# Designing a Minibinder Against a DUF402 Domain-Containing Protein

The target is a DUF402 domain-containing protein from Mycobacteriales.

Target sequence: MTNTDNKGFVRPVLEYRATEYGLYMSRTADHPRFSHLETWLLPSLGLRANIFHFTAGHRVRQRLYLDVGRFHGPDDHGRWHALDWYLDLIDVPGTPLELIDVDELFDAHAAGLVSTAEATDAVAIAVRALTGAAITGGIQTWLDSQAGEPLTWLDRP

Starting binder sequence: RKNYYDRPLTRRVETFDRNAPPSPEDIERYRDPNNPEGYSDLELRYRRFLFERYGIDLDDEDDFLR

Co-folded model of the target and the binder:
């Protein structure tokens, strides 16, 4: 079981779980201050939800770190694919879901790394998530409602 | 400033293979502490966020503790 990044580095994966609504992954993180990374790929939502777990006590208050993009799978070889579209969403308990890196999306568009149609889709995905989180009272509540069941994490919210 | 703020933007594509095991060479390349390119773009973006939002440098042990 492996995860390959955009630079071709192949990482071992501890666990994959495929469902009708997405792919769960857990793996070791790269930096020793993290014990592991948990990820849900959610293709129908255009989101990847991440939890970076720290090895020791920390002052970080955020829970989920989400990427906006195009996610799909399984293909004919049983692989899943992610294309990150630069926008990120930050879940800090007790605060509204926050969109960051808007400048990075515009820089990427200017550099020819994303099309106008892709950038449009990225913004629409981000707006849908912000709206869904606001209506339901939180991003985790909204994600669970879209999946039709609570998303499983090693460390429950 | 960490080098991920000054690096050019790249296309951010990843693959997830439930069946293929990593080779010993894959593990060695991935774990090479002398190759800063070995950090994933996802983790580098998250480290940038930690620095910008919380002032945290992961290489400074005191920044974690309370």
């Amino acid at each position: 079981m492996t995860n390959t990044d955009n630079k071709g580095f192949v990482r071992p994966v501890l666990e994959y779980r495929a469902t009708e609504y997405g792919l769960y992954m857990s793996r070791t993180a790269d930096h020793p201050r993290f014990s592991h990374l948990e990820t849900w790929l959610l293709p129908s939502l255009g989101l990847r939800a991440n939890i970076f777990h720290f090895t020791a006590g920390h002052r970080v208050r955020q829970r989920l770190y989400l990427d906006v993009g195009r996610f799909h799978g399984p293909d004919d070889h049983g692989r899943w694919h992610a294309l990150d579209w630069y926008l990120d969403l930050i879940d800090v308990p007790g605060t509204p879901l926050e969109l960051i890196d808007v400048d990075e999306l515009f820089d990427a568009h200017a550099a020819g790394l994303v099309s106008t149609a892709e950038a449009t889709d990225a913004v629409a995905i981000a707006v849908r998530a912000l709206t869904g989180a606001a209506i339901t009272g939180g991003i985790q509540t909204w994600l669970d409602s879209q999946a039709g069941e609570p998303l499983t994490w090693l460390d429950r919210p | 400033r960490k080098n991920y703020y000054d690096r050019p933007l790249t296309r951010r594509v990843e693959t997830f293979d439930r069946n293929a095991p990593p080779s010993p060479e894959d593990i060695e390349r991935y774990r090479d502490p002398n190759n800063p390119e070995g950090y994933s773009d996802l983790e580098l973006r998250y480290r940038r966020f930690l620095f910008e939002r919380y002032g945290i440098d992961l290489d400074d042990e005191d920044d974690f503790l309370r």

The structures here are computed models, and whether a replacement strengthens, weakens or preserves binding is likewise a computed judgment, not a measurement.

## Y30S, E43T and Y46M

What happens to predicted binding with Y30S, E43T and Y46M together is that it goes up, and this candidate becomes the incumbent. Tyr30, in the binder's first helix, packs on the target's Arg11 and Pro12 and hydrogen-bonds to Thr28; Ser30 keeps only Pro12. In the second helix, Glu43 lies close to the target's Asp30, a like charge. Thr43 hydrogen-bonds to Asp30 and packs on His31 and Phe34. Met46 gives up Tyr46's hydrogen bond to Gln62 but still covers Phe34, Phe52 and Tyr65, and adds Phe54. Removing the negative charge beside Asp30 probably helps, though the three replacements cannot be credited separately.

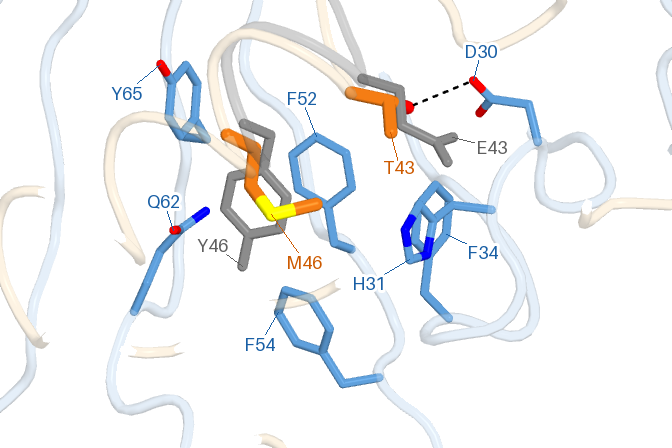
Y46M and E43T, with the old side chains in gray, the new ones in orange and target residues in blue, including Asp30, His31, Phe34, Phe52 and Tyr65. These views use one predicted model apiece and draw its polar contacts as dashes; the description keeps to bonds found in a majority of the models.

## V13A, L50F and I56D

Given V13A, L50F and I56D, the candidate is expected to fall short of the incumbent in binding the target, so the incumbent stays. Ala13 keeps the strand's backbone pairing with the target's Asn6. Phe50, in the second helix, still packs on Phe54 but loses Val60. Ile56, in the loop after that helix, rests on Arg59 and Val60, whereas Asp56 has no lasting contact. A likely contributor is the exchange of a greasy side chain for a charged one beside Val60, but the trial does not isolate it.

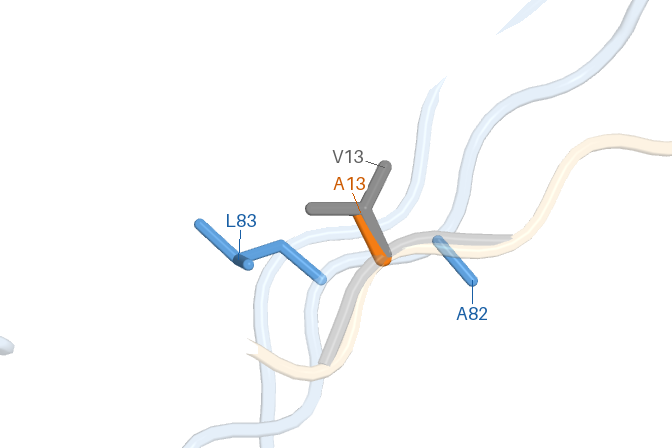
V13A beside the target's Ala82 and Leu83.

## E14Y

Entry: E14Y, binder against the target, a predicted regression from the incumbent, which is retained. Glu14 sits in the binder's strand, where its side chain forms a salt bridge with the target's Arg48 and a hydrogen bond to Asn3. Tyr14 keeps the backbone pairing with Ala82 and packs on that residue, but both side-chain interactions disappear. The neighboring Val13 and Thr15 also lose backbone pairings with Asn6 and Thr4. The simplest inference is that a neutral ring cannot replace a negative charge facing Arg48.

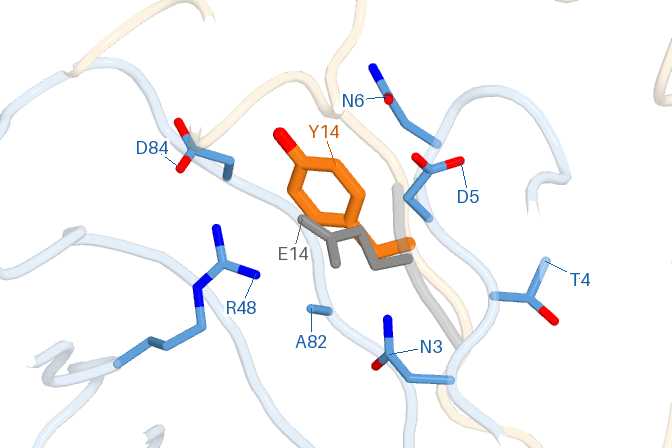
E14Y among the target's Asn3, Asp5, Arg48 and Ala82.

## D26E and M46F

The short version for D26E and M46F: likely much worse binding, and the incumbent stands. Glu26, in the first helix, packs on the target's Val10 just as Asp26 does. Phe46 touches everything Met46 touches, namely Phe34, Phe52, Phe54 and Tyr65, and adds Gln62. Elsewhere, Arg29 loses its hydrogen bond to the backbone of Val10, and Pro33 loses its contacts with His31. The contacts at the two replaced positions do not explain so large a predicted drop.

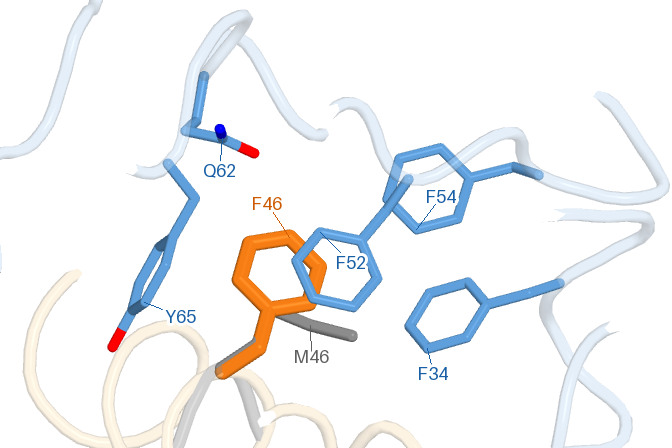
M46F against the target's Phe34, Phe52, Phe54, Gln62 and Tyr65.

## G38N

Here is the call for G38N: predicted binding is up, and the candidate becomes the new incumbent. Position 38 lies in the loop before the second helix. Its backbone hydrogen-bonds to the target's Arg11 with either residue. The other changes are small and mixed: Ala20 gains a backbone hydrogen bond to Thr2 and Asp41 packs on Asn6, while Pro33 loses a backbone pairing with His31. Because this replacement stands alone, the gain belongs to it, but the contacts give no clear reason.

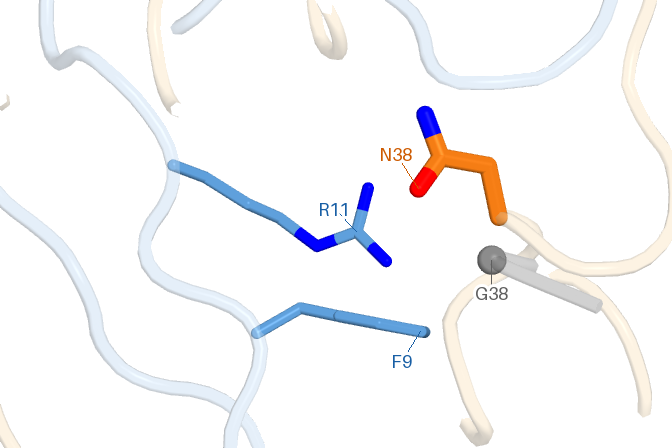
G38N beside the target's Phe9 and Arg11.

## R7W, F16T and T43E

What happens to predicted binding with R7W, F16T and T43E is that it goes down sharply; the incumbent is kept. Residue 7 makes no lasting contact before or after. Phe16, on the binder's strand, fills a pocket lined by the target's Tyr16, Leu23, Met25, Leu41, Trp80 and Ala82. Thr16 keeps the backbone pairing with Trp80 and gains a hydrogen bond to Asn3, but no longer packs on Leu41, Trp80 or Ala82. Glu43 forms a salt bridge with Arg27, yet it also restores a negative charge near Asp30, a plausible contributor. The three effects remain entangled.

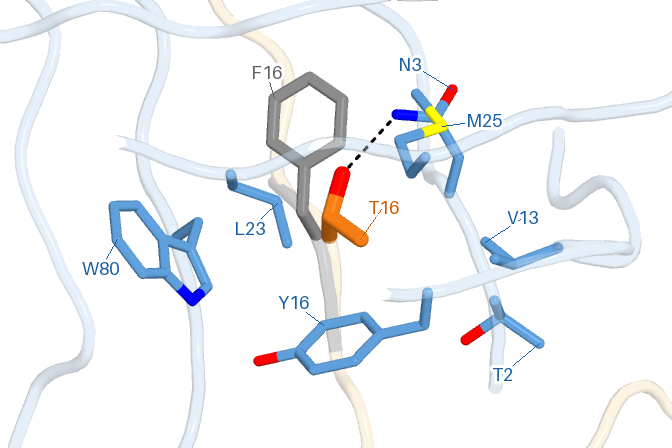
F16T in the pocket formed by the target's Asn3, Tyr16, Leu23, Met25 and Trp80.

## E14Y, T15V and R29N

Given E14Y, T15V and R29N, the candidate is expected to fall short of the incumbent in binding the target, and it is set aside. Tyr14 again lacks Glu14's salt bridge with the target's Arg48 and hydrogen bond to Asn3. Val15 preserves its strand pairing with Thr4 and adds packing on Arg79 and His81. Asn29, in the first helix, loses both Arg29's packing on Phe9 and its hydrogen bond to the backbone of Val10. Loss of the charge at position 14 probably contributes, as E14Y also scores poorly alone, but the share due to R29N is unknown.

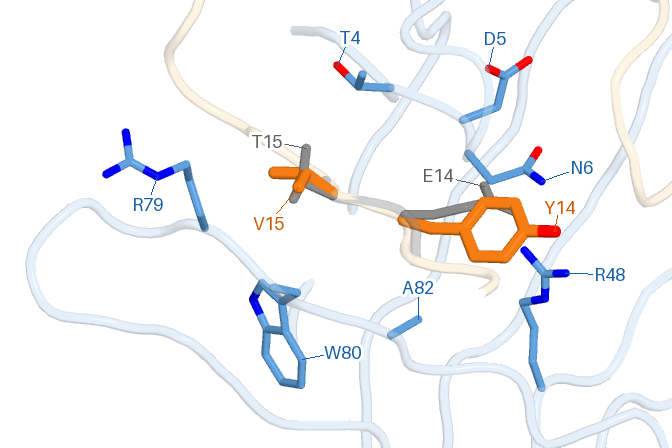
E14Y and T15V near the target's Asp5, Arg48, Arg79 and Ala82.

## R11S and P21L

Entry: R11S with P21L, binder against the target, a predicted regression from the incumbent, which remains in place. Arg11 leads into the binder's strand and packs on the target's Leu83. Ser11 loses that contact, although its backbone hydrogen-bonds to Asn6. Residue 21 only grazes Met1 and Thr2, whether proline or leucine, but neighboring Ala20 loses its backbone hydrogen bonds with Thr2. Serine may simply be too short to cover Leu83; the pairing with P21L leaves that uncertain.

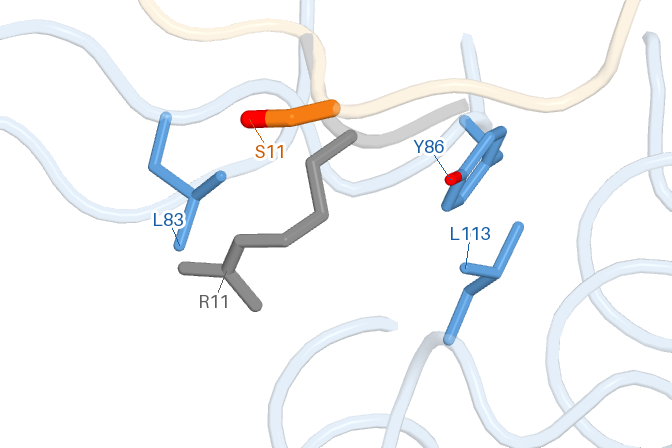
R11S near the target's Leu83, Tyr86 and Leu113.

## F49Y and L50W

The short version for F49Y and L50W: likely better binding, and this candidate takes over as the incumbent. Both positions are in the second helix. Phe49 packs on the target's Ile90 and Ile100; Tyr49 keeps both, reaches Glu98 and hydrogen-bonds to it. Leu50 packs on Phe54 and Val60. Trp50 gives up Phe54 but spans Val60, Arg61, Gln62 and Val92, with a hydrogen bond to Gln62. Side chains that combine an aromatic surface with a polar group seem to suit this mixed patch, though the two replacements share the credit.

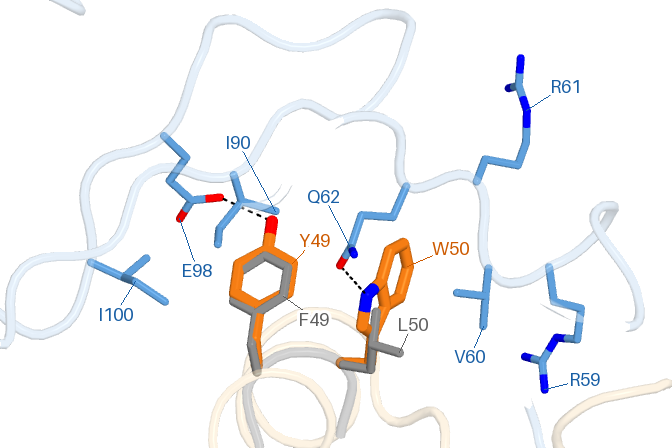
L50W and F49Y beside the target's Val60, Arg61, Gln62, Ile90, Glu98 and Ile100.

## D17L and D59K

Here is the call for D17L and D59K: predicted binding is far down, and the incumbent stays. Asp17, at the end of the binder's strand, pairs through its backbone with the target's Thr2 and lies against Arg79. Asp59, in the loop before the third helix, hydrogen-bonds to His31. The model does not settle on a reliable placement for this candidate, so its new contacts cannot be read. Losing a negative charge next to Arg79 is one possible factor, but neither replacement is tested alone.

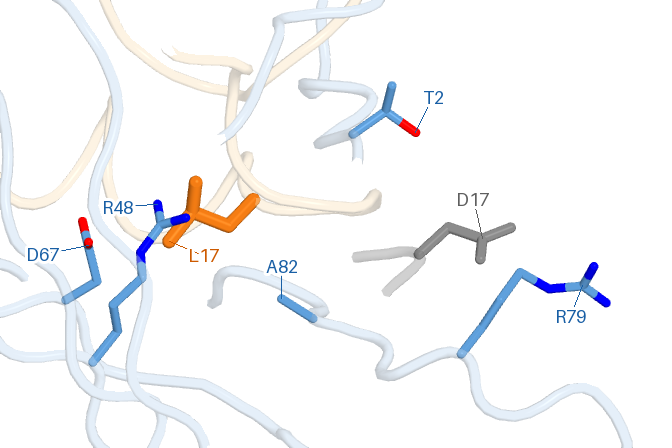
D17L laid onto the earlier design's pose, with the target's Thr2, Arg79 and Ala82.

## V13R, E14D and M46Y

What happens to predicted binding with V13R, E14D and M46Y is that it goes down by a wide margin, leaving the incumbent unchanged. Arg13 pairs through its backbone with the target's Asn6 and packs on Leu83. Asp14 keeps the salt bridge with Arg48 but exchanges the hydrogen bond to Asn3 for one to the backbone of Asn6. Tyr46 retains Met46's four packing partners and adds a hydrogen bond to Gln62. Nearby, Arg12 loses its salt bridge with Asp84. With so much preserved or gained, the contacts do not account for the size of the drop.

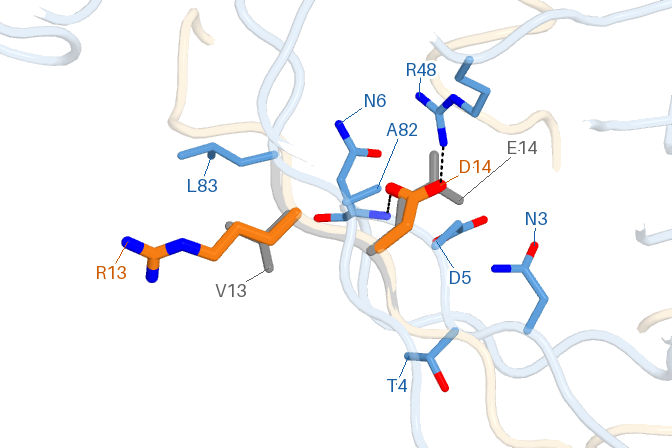
E14D and V13R among the target's Asn3, Asn6, Arg48 and Leu83.

## R11P and L42E

Given R11P and L42E, the candidate is expected to fall far short of the incumbent in binding the target, and it is not carried forward. Pro11 shifts its packing from the target's Leu83 to Leu113. Leu42, in the second helix, nestles against Asn50, Phe52 and Tyr65, while Glu42 only brushes Arg48 and Phe52. A charged side chain is probably a poor match for a site built largely around aromatic rings, though R11P may also contribute.

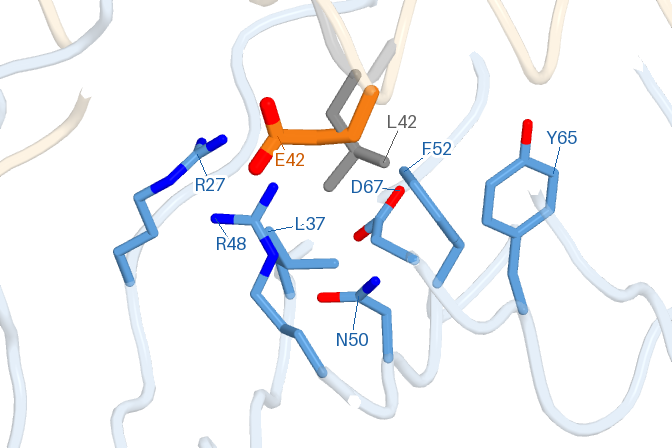
L42E near the target's Arg48, Asn50, Phe52 and Tyr65.

## A20T, N38E and E61W

Entry: A20T, N38E and E61W, binder against the target, a large predicted regression from the incumbent, which holds its place. Ala20 pairs through its backbone with the target's Met1 and Thr2; Thr20 keeps only Met1. Glu38 retains Asn38's packing on Phe9 and backbone hydrogen bond to Arg11. In the third helix, Trp61 still packs on Arg33, but without Glu61's opposite charge. That lost charge may matter, yet the trial cannot separate it from the weakened pairing at position 20.

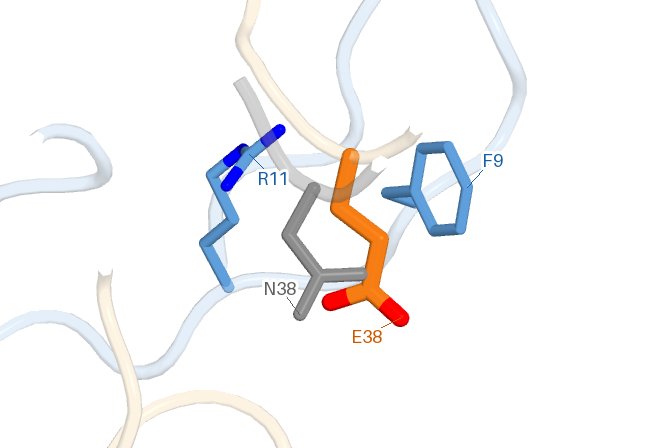
N38E beside the target's Phe9 and Arg11.

## R12E

The short version for R12E: likely worse binding, so the incumbent remains. Arg12, on the binder's strand, forms salt bridges with the target's Asp84 and Glu104, pairs with Asp84 through its backbone and packs on Tyr86. Glu12 retains only packing on Asn6. Neighboring Arg11 gains a salt bridge with Glu118, which evidently does not compensate in the prediction. The likely reason is charge reversal: an acidic side chain now faces an acidic part of the target.

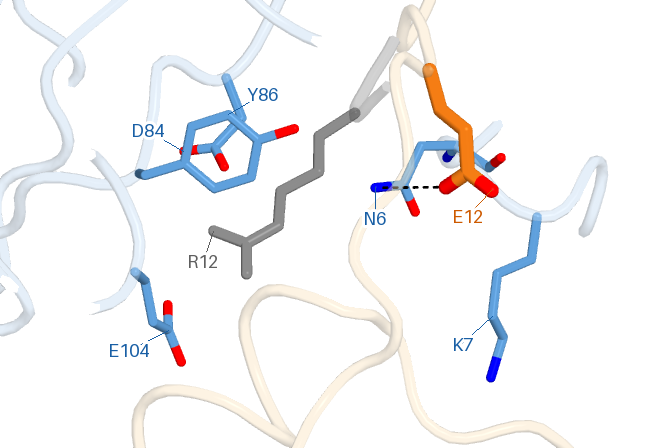
R12E near the target's Asn6, Asp84, Tyr86 and Glu104.

## L42F and D59P

Here is the call for L42F and D59P: predicted binding is far down, and the incumbent is retained. Phe42 still packs on the target's Asn50 and Phe52 and adds Leu37, Arg48 and Asp67, but it loses Tyr65. Pro59 packs on Phe54 and Val60 in place of Asp59's hydrogen bond to His31. Proline cannot supply that side-chain hydrogen bond, which may be part of the cost. Still, the contacts gained leave the size of the drop largely unexplained.

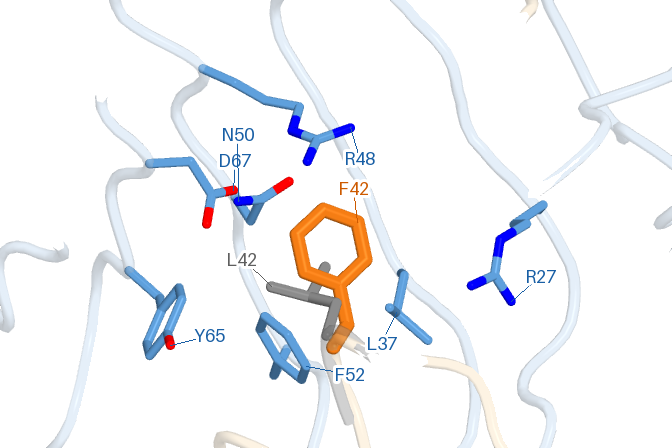
L42F among the target's Leu37, Arg48, Asn50, Phe52, Tyr65 and Asp67.

## E14Y and P33V

What happens to predicted binding with E14Y and P33V is that it goes down, and the incumbent stays. Tyr14 packs on the target's Asp5 and Ala82 but once more lacks the links to Arg48 and Asn3. Val33, in the loop before the second helix, keeps Pro33's contact with His31 and adds Asp30 and Pro32. Since position 33 loses no contact, the missing charge at position 14 is the likelier problem, in line with E14Y alone.

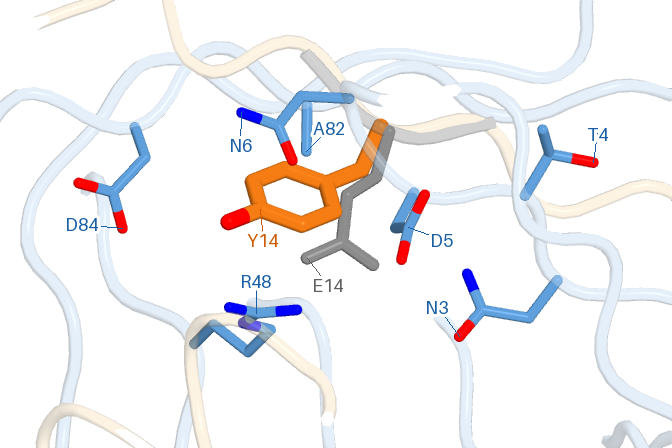
E14Y near the target's Asn3, Asp5, Arg48 and Ala82.

## P22F and P36I

Given P22F and P36I, the candidate is expected to fall far short of the incumbent in binding the target, and the incumbent is kept. Phe22, in the loop after the strand, retains Pro22's packing on the target's Thr2 and Pro12 and adds Met1. Ile36 loses a glancing contact with Lys7. Meanwhile, Ala20 loses its backbone hydrogen bonds with Thr2. The larger ring at position 22 may crowd this edge, but that is only an inference from a paired change.

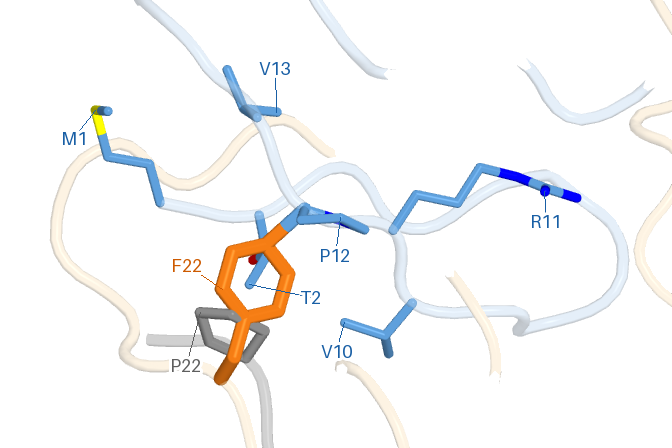
P22F beside the target's Met1, Thr2, Val10 and Pro12.

## F16H

Entry: F16H, binder against the target, no real change predicted from the incumbent, which therefore stays. His16 keeps the backbone pairing with the target's Trp80 and still packs on Asn3, Tyr16 and Leu23. It loses side-chain packing on Met25, Leu41, Trp80 and Ala82, but gains a hydrogen bond to Tyr16. That polar contact may offset some of the lost packing.

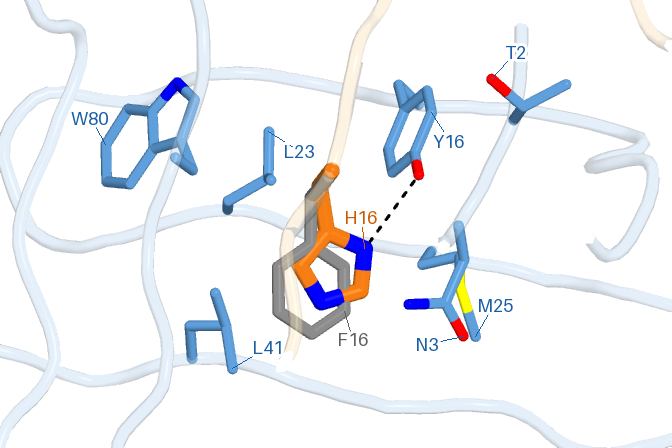
F16H in the pocket formed by the target's Tyr16, Leu23, Met25, Leu41 and Trp80.

## The resulting design

The best design is the candidate that introduced F49Y and L50W. It also carries Y30S, E43T, Y46M and G38N, and its predicted binding is far better than that of the starting design.

Final binder sequence: RKNYYDRPLTRRVETFDRNAPPSPEDIERSRDPNNPENYSDLTLRMRRYWFERYGIDLDDEDDFLR

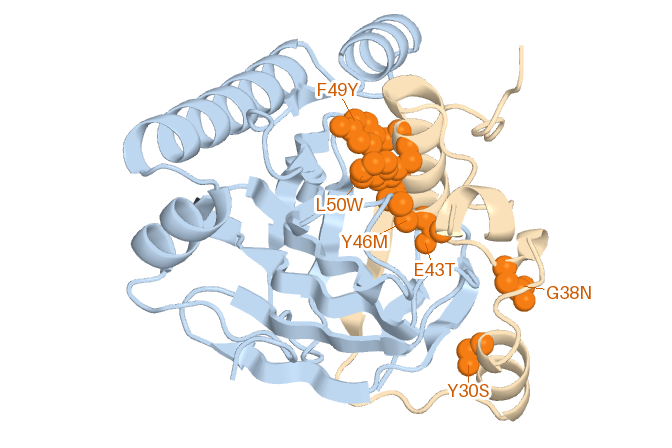
The whole final complex, with the target in pale blue, the binder in pale orange and the side chains that differ from the start as orange spheres.

## What this target wants from a binder

The predictions favor a strand whose charges complement the target. Binder position 14 wants a negative side chain facing the target's Arg48: E14Y is worse alone and in both combinations. Aspartate keeps that salt bridge, but its only trial is confounded. Position 12 wants a positive side chain facing Asp84 and Glu104, and reversing its charge is costly. Position 16 tolerates histidine in place of phenylalanine; threonine appears only in a poor combination.

On the second helix, position 42 appears to want leucine against Asn50, Phe52 and Tyr65, with glutamate and phenylalanine both appearing in much weaker candidates. Methionine is the best-supported choice at 46, although no aromatic replacement there is tested alone. Tyrosine at 49 and tryptophan at 50 are favored as a pair. At 43, threonine looks safer than glutamate near Asp30, again without an isolated test.

In the loops, asparagine at 38 is favored over glycine. Keeping Arg11, Ala20 and Asp59 is prudent, since every candidate that changes them is predicted to be worse, but always alongside other replacements. The main things to avoid are acidic side chains facing the target's acidic residues, loss of the negative charge opposite Arg48, and the assumption that more contacts mean better binding. M46F and L42F both appear in candidates that gain contacts and are still predicted to do much worse.